The starting design is a 70-residue minibinder with three helices, and its target is a DUF7738 domain-containing protein from a Bacteroidales bacterium.

Target: MELEIKLKKGIGELTFNSSIDQAIKLLGKPTDVENIGEDIDYPTTILHYDNLGLSLFFETNETCKLTCIDIDNLETIIFEQTILGCPSRQIEELMIENKIFNETKEKEDWGEMRISFEDYSIDFYFIDDKLVSVTFGK

Starting design: MSRREEIVRFFRQLARKRGRGRVAEIFVDRFVRRNAELSDDELEEKLYELLIKLGLDGVEEAYLEFKARQ

Structure prediction before any mutation:
Amino acid sequence: MELEIKLKKGIGELTFNSSIDQAIKLLGKPTDVENIGEDIDYPTTILHYDNLGLSLFFETNETCKLTCIDIDNLETIIFEQTILGCPSRQIEELMIENKIFNETKEKEDWGEMRISFEDYSIDFYFIDDKLVSVTFGK
Amino acid sequence: MSRREEIVRFFRQLARKRGRGRVAEIFVDRFVRRNAELSDDELEEKLYELLIKLGLDGVEEAYLEFKARQ
């Protein structure tokens, strides 16, 4: 499966609102499964695929459907470009070229930075000004 | 920065520092975005409960320091 981020739609052939069973049919058995959030009425099942650097969040308040994807694979692409390892300015220019605006930046005390495009439900995470992972949702 | 923004930043940061990779931080972010109607007090209580139940090291101590600075 090609690891192409499709904003608000999914990654590769995997689409938001997919069930856990549909994800397993497509990707196989996950490396690990976590269940969190039950105590705050927000139960979420997370499937980890370590070989792909992929984590899939299924919220049971939405009938256990895929709502969020985290990816840190070096082969990840968006808009036909590989993006991990890129400096933040290159990511910002790519988003502007694709008419995606209204970024917010948060720099953490430990040197990590997050650039968010809330209108498109996507967050880019940087360490030492190099993109290390992307989190996006429906 | 508003009180809500301070609460979210504190818990997001703590989740990132003490959690497994980015998972807890992502969950905090998504919970906050999906529950905008919660009051600041309700949000604070639920985020504290979440991090305590996840068993992350030093959550209670960090939270007491955060409250002492309020």

The binder lies across an acid-rich surface of strands and loops. Helix 1 meets the target's W110 and its neighbours E106, E108 and E112. Helix 2 crosses the strands, placing binder I26 against target F57 and binder F27 against target I36 and T44. Helix 3 rests on the target's I36, D39 and I40.

All structures here, and all verdicts on whether an edit helps, harms or leaves binding alone, come from computation rather than measurement. Each round edits the incumbent, the best design so far, and edited positions always belong to the binder.

## Round 1

With V23->S/R34->H/K53->E, the modelled interaction gets stronger. On helix 3, K53 only leaned on target D39, whereas E53 also hydrogen-bonds to the backbone of G37, despite bringing its negative charge near D39. On helix 2, H34 keeps the arginine's contact with target Y42 but gives up salt bridges to E59 and E62. S23, like the valine, only grazes the strands. The new hydrogen bond may help, though no edit is tested alone. All three carry forward.

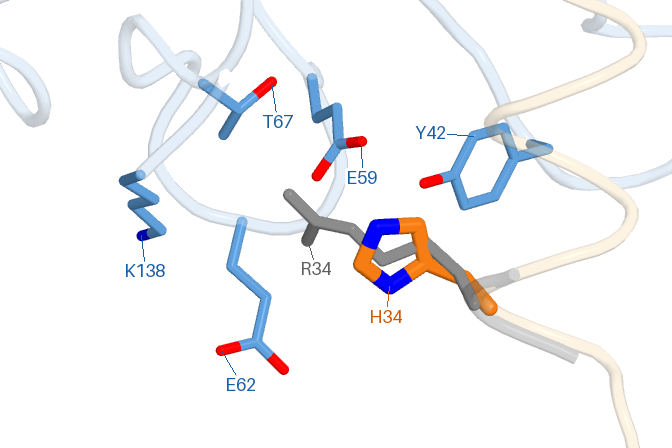
R34->H near target Y42, E59 and E62, with the old side chain gray, the new one orange and target residues blue. In every panel, a dashed line is a polar contact in that particular model; the text counts only contacts that most of the models share.

## Round 2

R12->N/R20->L/R33->D/E53->Q underperforms in silico. R12 on helix 1 formed salt bridges with target E106 and E108, and N12 makes no lasting contact. Positions 20 and 33 contribute little in either model. Q53 hydrogen-bonds to target D39 in place of the G37 backbone. The lost R12 bridges are a plausible cause, and the incumbent stays.

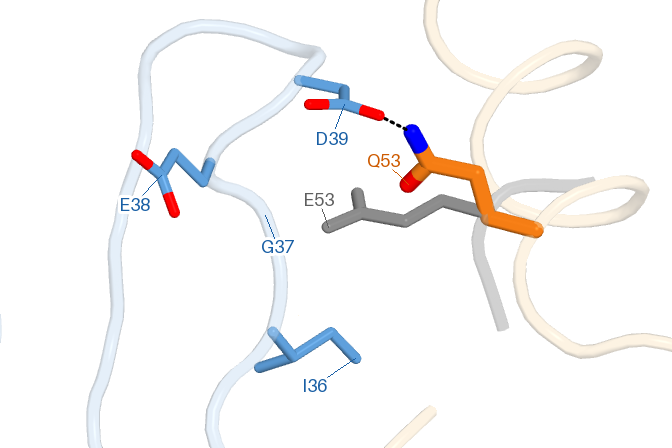
E53->Q beside target G37, E38 and D39.

## Round 3

Computed binding goes down sharply with R12->I/E25->W/H34->M/N35->M. I12 touches target W110 but cannot pair with E106 and E108. W25 replaces a glutamate that sat near target acids and settles against Y125, while binder R22 loses both Y125 and its salt bridge to E112. M34 largely lets go of target Y42, and M35 picks it up. The new hydrophobic contacts seem poor compensation for the disrupted arginines. Nothing is kept.

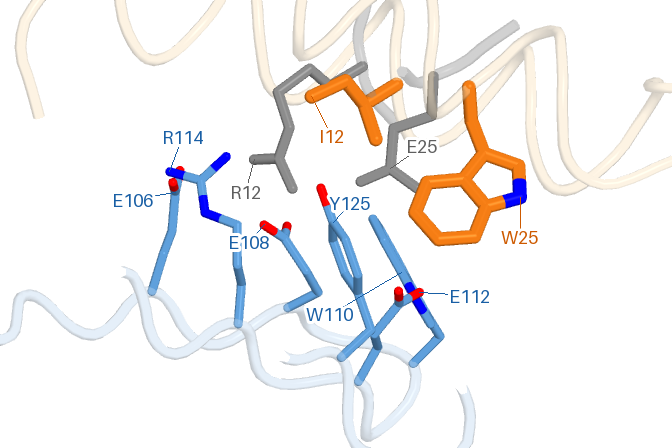
R12->I/E25->W among target E106, E108, W110, E112 and Y125.

## Round 4

The variant S23->Y/K46->R/E53->Q is expected to be a much weaker binder. Yet Y23 gains a hydrogen bond to target E34 and lies against I46 and H48, which serine hardly reached. R46 on helix 3 adds a hydrogen bond to the backbone of target I40, and Q53 retains the one to G37. These contacts do not explain the drop, although the tyrosine may be too bulky for its place. The incumbent stands.

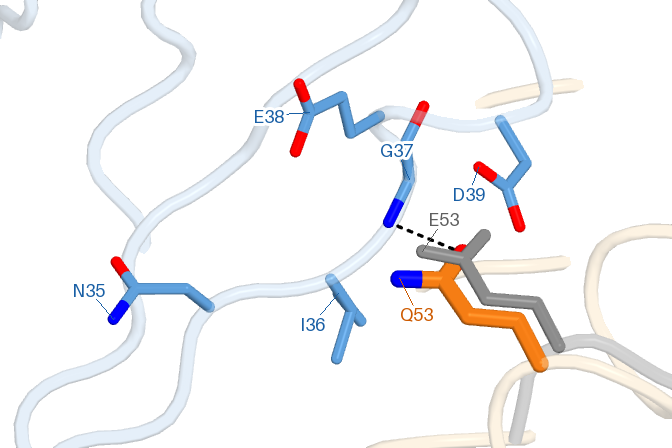
E53->Q along the target stretch from N35 to D39.

## Round 5

E49->D leaves computed binding about level. The glutamate on helix 3 only brushed target D39 and I40, and the shorter aspartate only brushes I40. Swapping one marginal acid for another apparently matters little, and E49 stays.

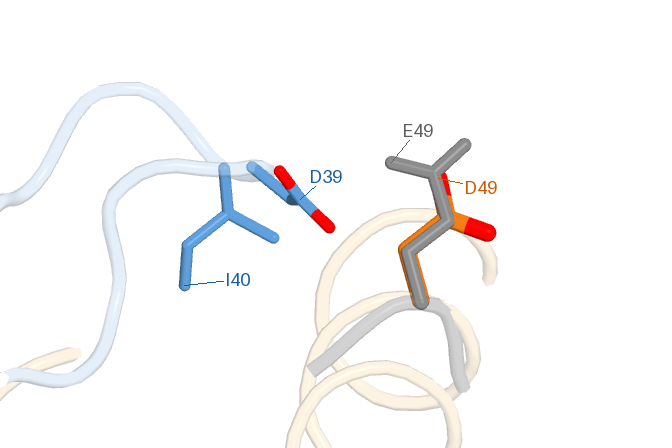
E49->D next to target D39 and I40.

## Round 6

For I26->M, the predicted effect is negative. The isoleucine on helix 2 fits against target F57, D70 and T135, while methionine keeps F57 and T135 but loses D70. A compact, branched side chain probably fills this spot better than a long, flexible one. I26 is retained.

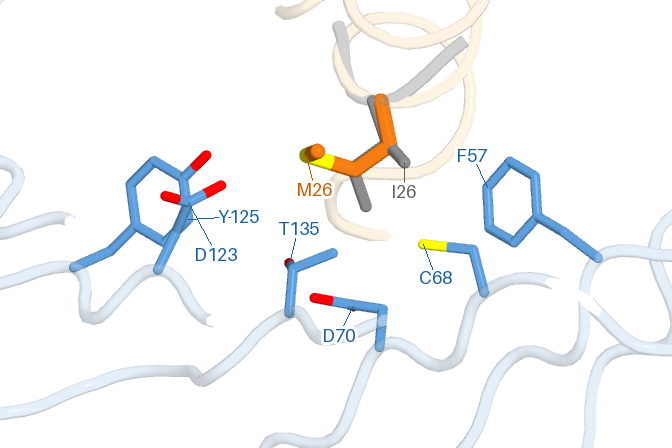
I26->M amid target F57, D70 and T135.

## Round 7

R9->Y/F27->L/E49->M/L54->A outperforms the incumbent in silico. On helix 1, Y9 trades a salt bridge with target D109 for hydrogen bonds to its side chain and backbone, and also lies against W110. L27 keeps target I36 and T44 but shifts from G37, I40 and Y42 to I46 and F57, hydrophobic strand residues well suited to leucine.

On helix 3, M49 rests on target D39 and I40, which the glutamate scarcely reached. A54 mostly releases I36, which binder E53 now touches. A better nonpolar fit may underlie the gain, but the credit cannot be divided. All four edits join the incumbent.

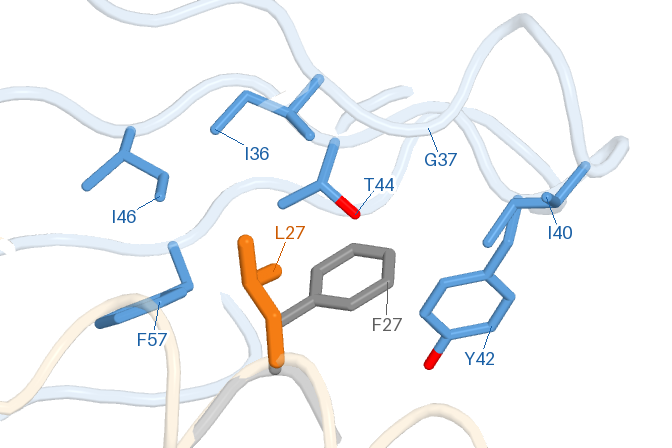
F27->L among target I36, I40, Y42, T44, I46 and F57.

## Round 8

The modelled interaction gets weaker with R16->K. The arginine on helix 1 both lies against target W110 and forms a salt bridge with E112. Lysine keeps that bridge and adds one to E108, but leaves W110. Charge alone therefore seems insufficient, perhaps because arginine's flat guanidinium group suits the tryptophan ring. R16 remains.

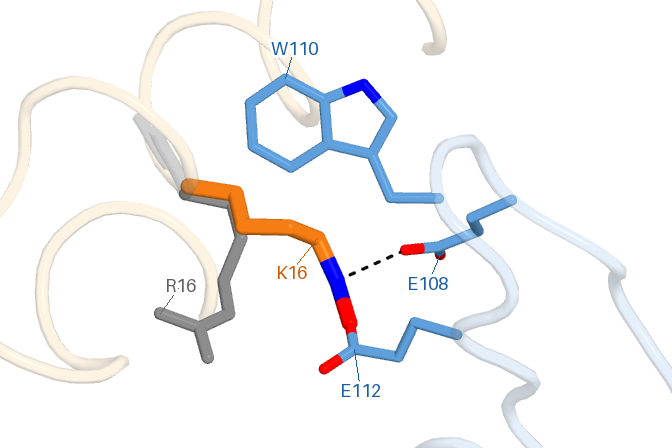
R16->K beside target E108, W110 and E112.

## Round 9

E53->S has an essentially neutral predicted effect. The glutamate touched target I36, G37 and D39 and hydrogen-bonded to the backbone of G37 and E38. Serine keeps only the G37 bond, but also removes a negative charge near D39. These changes may offset each other, and an acid does not appear essential here. The incumbent keeps E53.

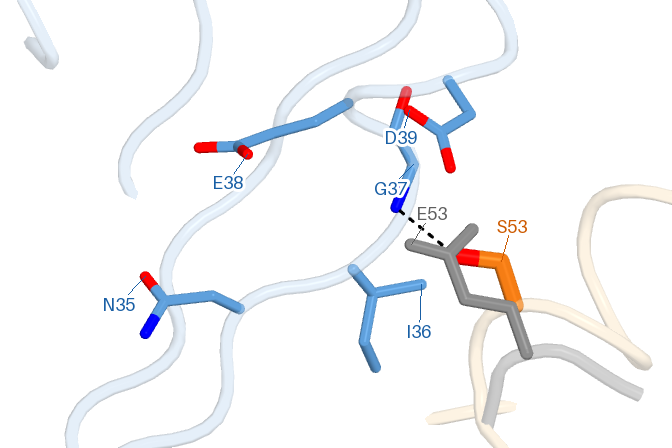
E53->S facing target I36, G37, E38 and D39.

## Round 10

With R20->F, the design is expected to be a far weaker binder. In the incumbent, this arginine in the loop after helix 1 forms a salt bridge with target D32 and leans on H48. Phenylalanine loses both and rests against E34. An uncharged ring is likely a poor partner for this acidic patch, and the edit is dropped.

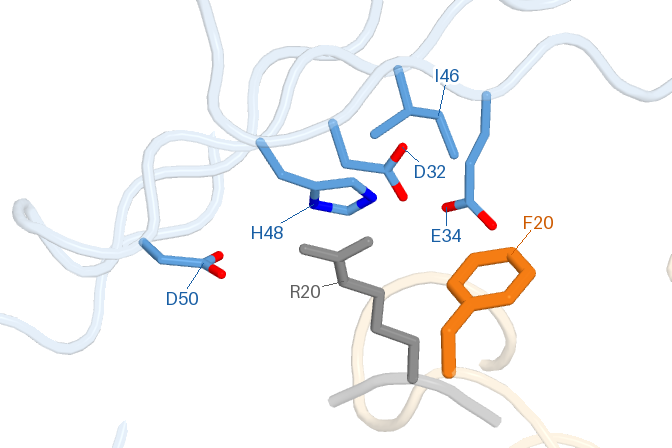
R20->F near target D32, E34 and H48.

## Round 11

R22->F sends computed binding steeply down. From the start of helix 2, arginine forms a salt bridge with target E112, hydrogen-bonds to S133 and lies along Y125. Phenylalanine touches Y125, V132 and S133 but makes neither polar interaction, which suggests that covering this surface is not enough. R22 is kept.

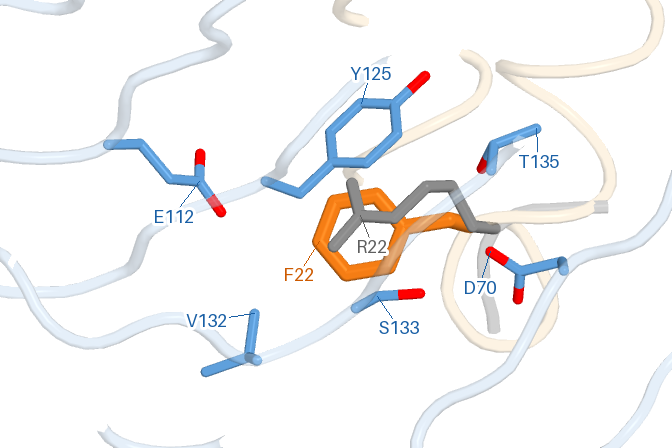
R22->F among target E112, Y125, V132 and S133.

## Round 12

The predicted effect of I26->R/L27->N/E53->Q is strongly negative. The variant cannot be placed reliably on the target, so its contacts are unknown. In the incumbent, I26 and L27 together cover target F57, with L27 also reaching I36 and I46. Putting charged and polar groups there plausibly spoils the hydrophobic centre of the interface, though Q53 may contribute. The incumbent is unchanged.

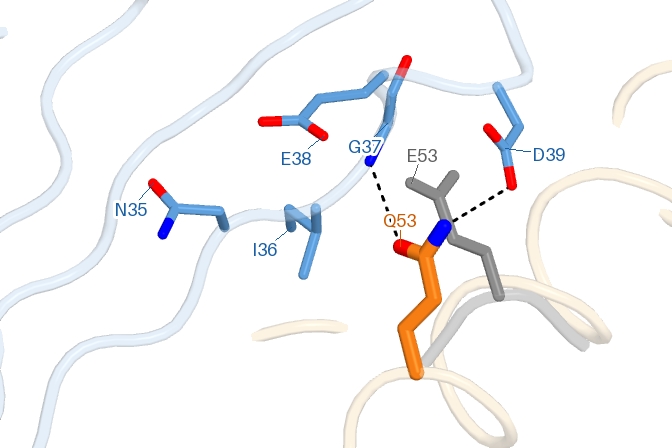
E53->Q with target I36, G37, E38 and D39.

## Round 13

Computed binding goes up with Q13->K. The glutamine on helix 1 lay against target W110, and lysine preserves that contact while adding a salt bridge to D109. Its hydrocarbon stem can follow the ring as its charged tip meets the acid, which likely explains the gain from this single edit. K13 enters the incumbent.

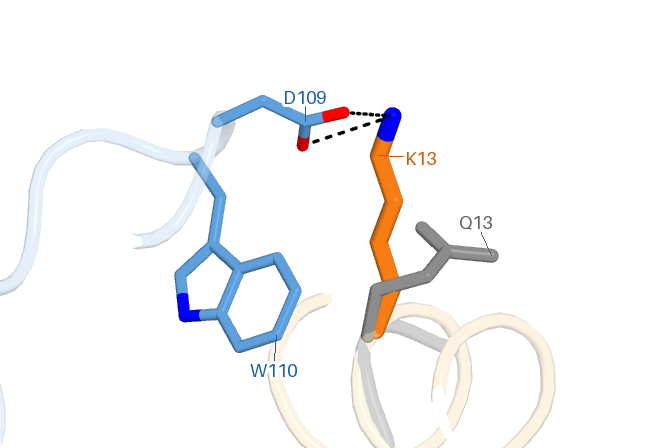
Q13->K beside target D109 and W110.

## Round 14

R12->H/D29->A/F31->Y underperforms by a wide margin in silico. H12 hydrogen-bonds to target R114 but loses the arginine's hold on E106, E108 and W110. On helix 2, A29 gives up a salt bridge with R114, while Y31 touches target I40 and Y42 just as phenylalanine did. The lost charge pairs are the likeliest cause, and no edit is adopted.

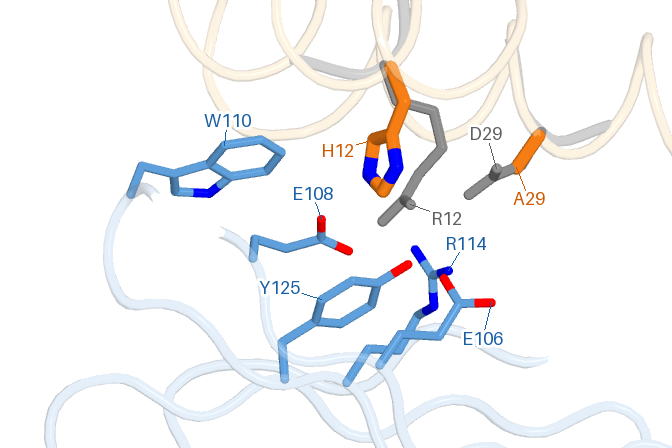
R12->H/D29->A near target E106, E108, W110 and R114.

## Round 15

With R12->I/R20->H/F31->L/L50->I, the modelled interaction gets much weaker. No dependable binding arrangement emerges, so only the old contacts offer clues. R12 paired with target E106 and E108, and R20 with D32 and D50, while F31 and L50 both rested on I40. Removing both arginines may be the main cost, in line with earlier rounds. The incumbent holds.

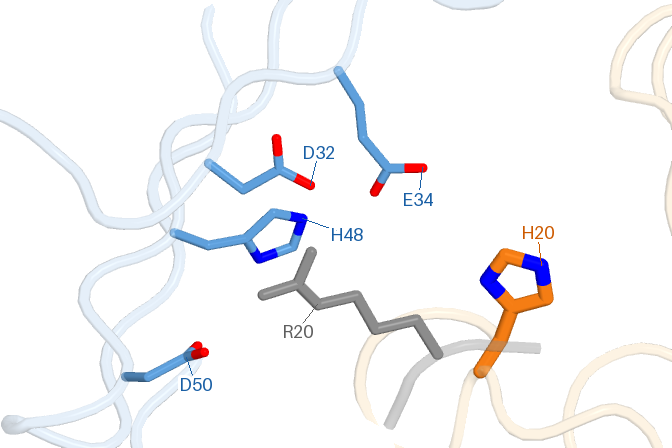
R20->H near target D32, H48 and D50, with the variant laid onto the earlier design's pose.

## Round 16

Y9->F/E25->D/E53->K has a large negative predicted effect. F9 loses the tyrosine's hydrogen bond to the backbone of target D109, along with its W110 contact. D25 no longer sits close to target E112 and just skims W110. K53 gains a salt bridge with D39 but forfeits the backbone hydrogen bonds to G37, E38 and D39. Binder R12 also loses target E106. The new bridge seems unable to offset these losses, and the edits are discarded.

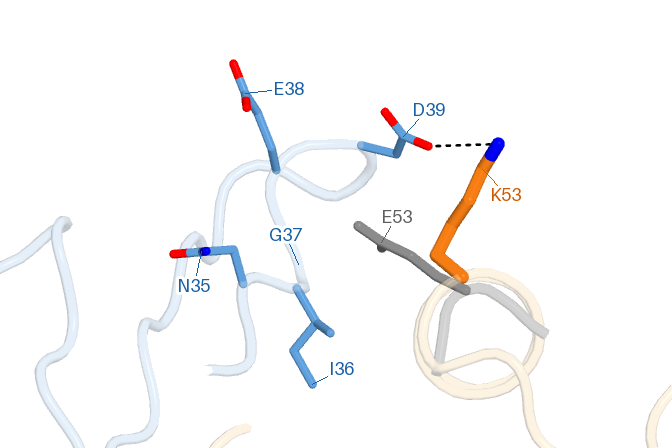
E53->K beside target G37, E38 and D39.

## The resulting design

The best design is the incumbent from round 13, carrying R9->Y/Q13->K/V23->S/F27->L/R34->H/E49->M/K53->E/L54->A. It is expected to be a far stronger binder than the start, and its interface is predicted with confidence.

Final design: MSRREEIVYFFRKLARKRGRGRSAEILVDRFVRHNAELSDDELEEKLYMLLIEAGLDGVEEAYLEFKARQ

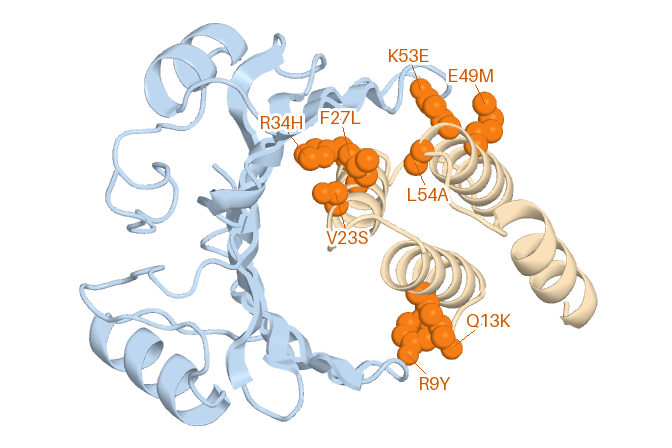
The whole final complex, with the target pale blue, the binder pale orange and side chains that differ from the start as orange spheres.

## What this target wants

The predictions favor positive side chains that meet the target's acids while also lying along its rings. Single edits support binder K13 at target D109 and W110, R16 at W110 and E112, R20 at D32 and H48, and R22 at E112, Y125 and S133. Every variant lacking R12, the partner of target E106 and E108, fares worse, although that change is never isolated.

At the centre, the models favor branched hydrophobic residues over target F57: isoleucine at binder 26 and, on less direct evidence, leucine at 27. Binder F31, M49 and L50 cover target I40. Combined edits also point toward a hydrogen-bonding aromatic at binder 9 and an acid at 29, opposite target R114. Position 53 appears to suit glutamate or serine, both of which bond to the target's G37 backbone, though that bond alone guarantees nothing.

The predictions argue against replacing the interface arginines at 12, 20 and 22 with uncharged residues, or even shortening R16 to lysine. They also caution against polar groups at 26 and 27, and possibly against bulk at 23. Positive charge is not favored everywhere on this acidic target, since both comparisons involving lysine at binder 53 favor the design with glutamate, albeit alongside other edits.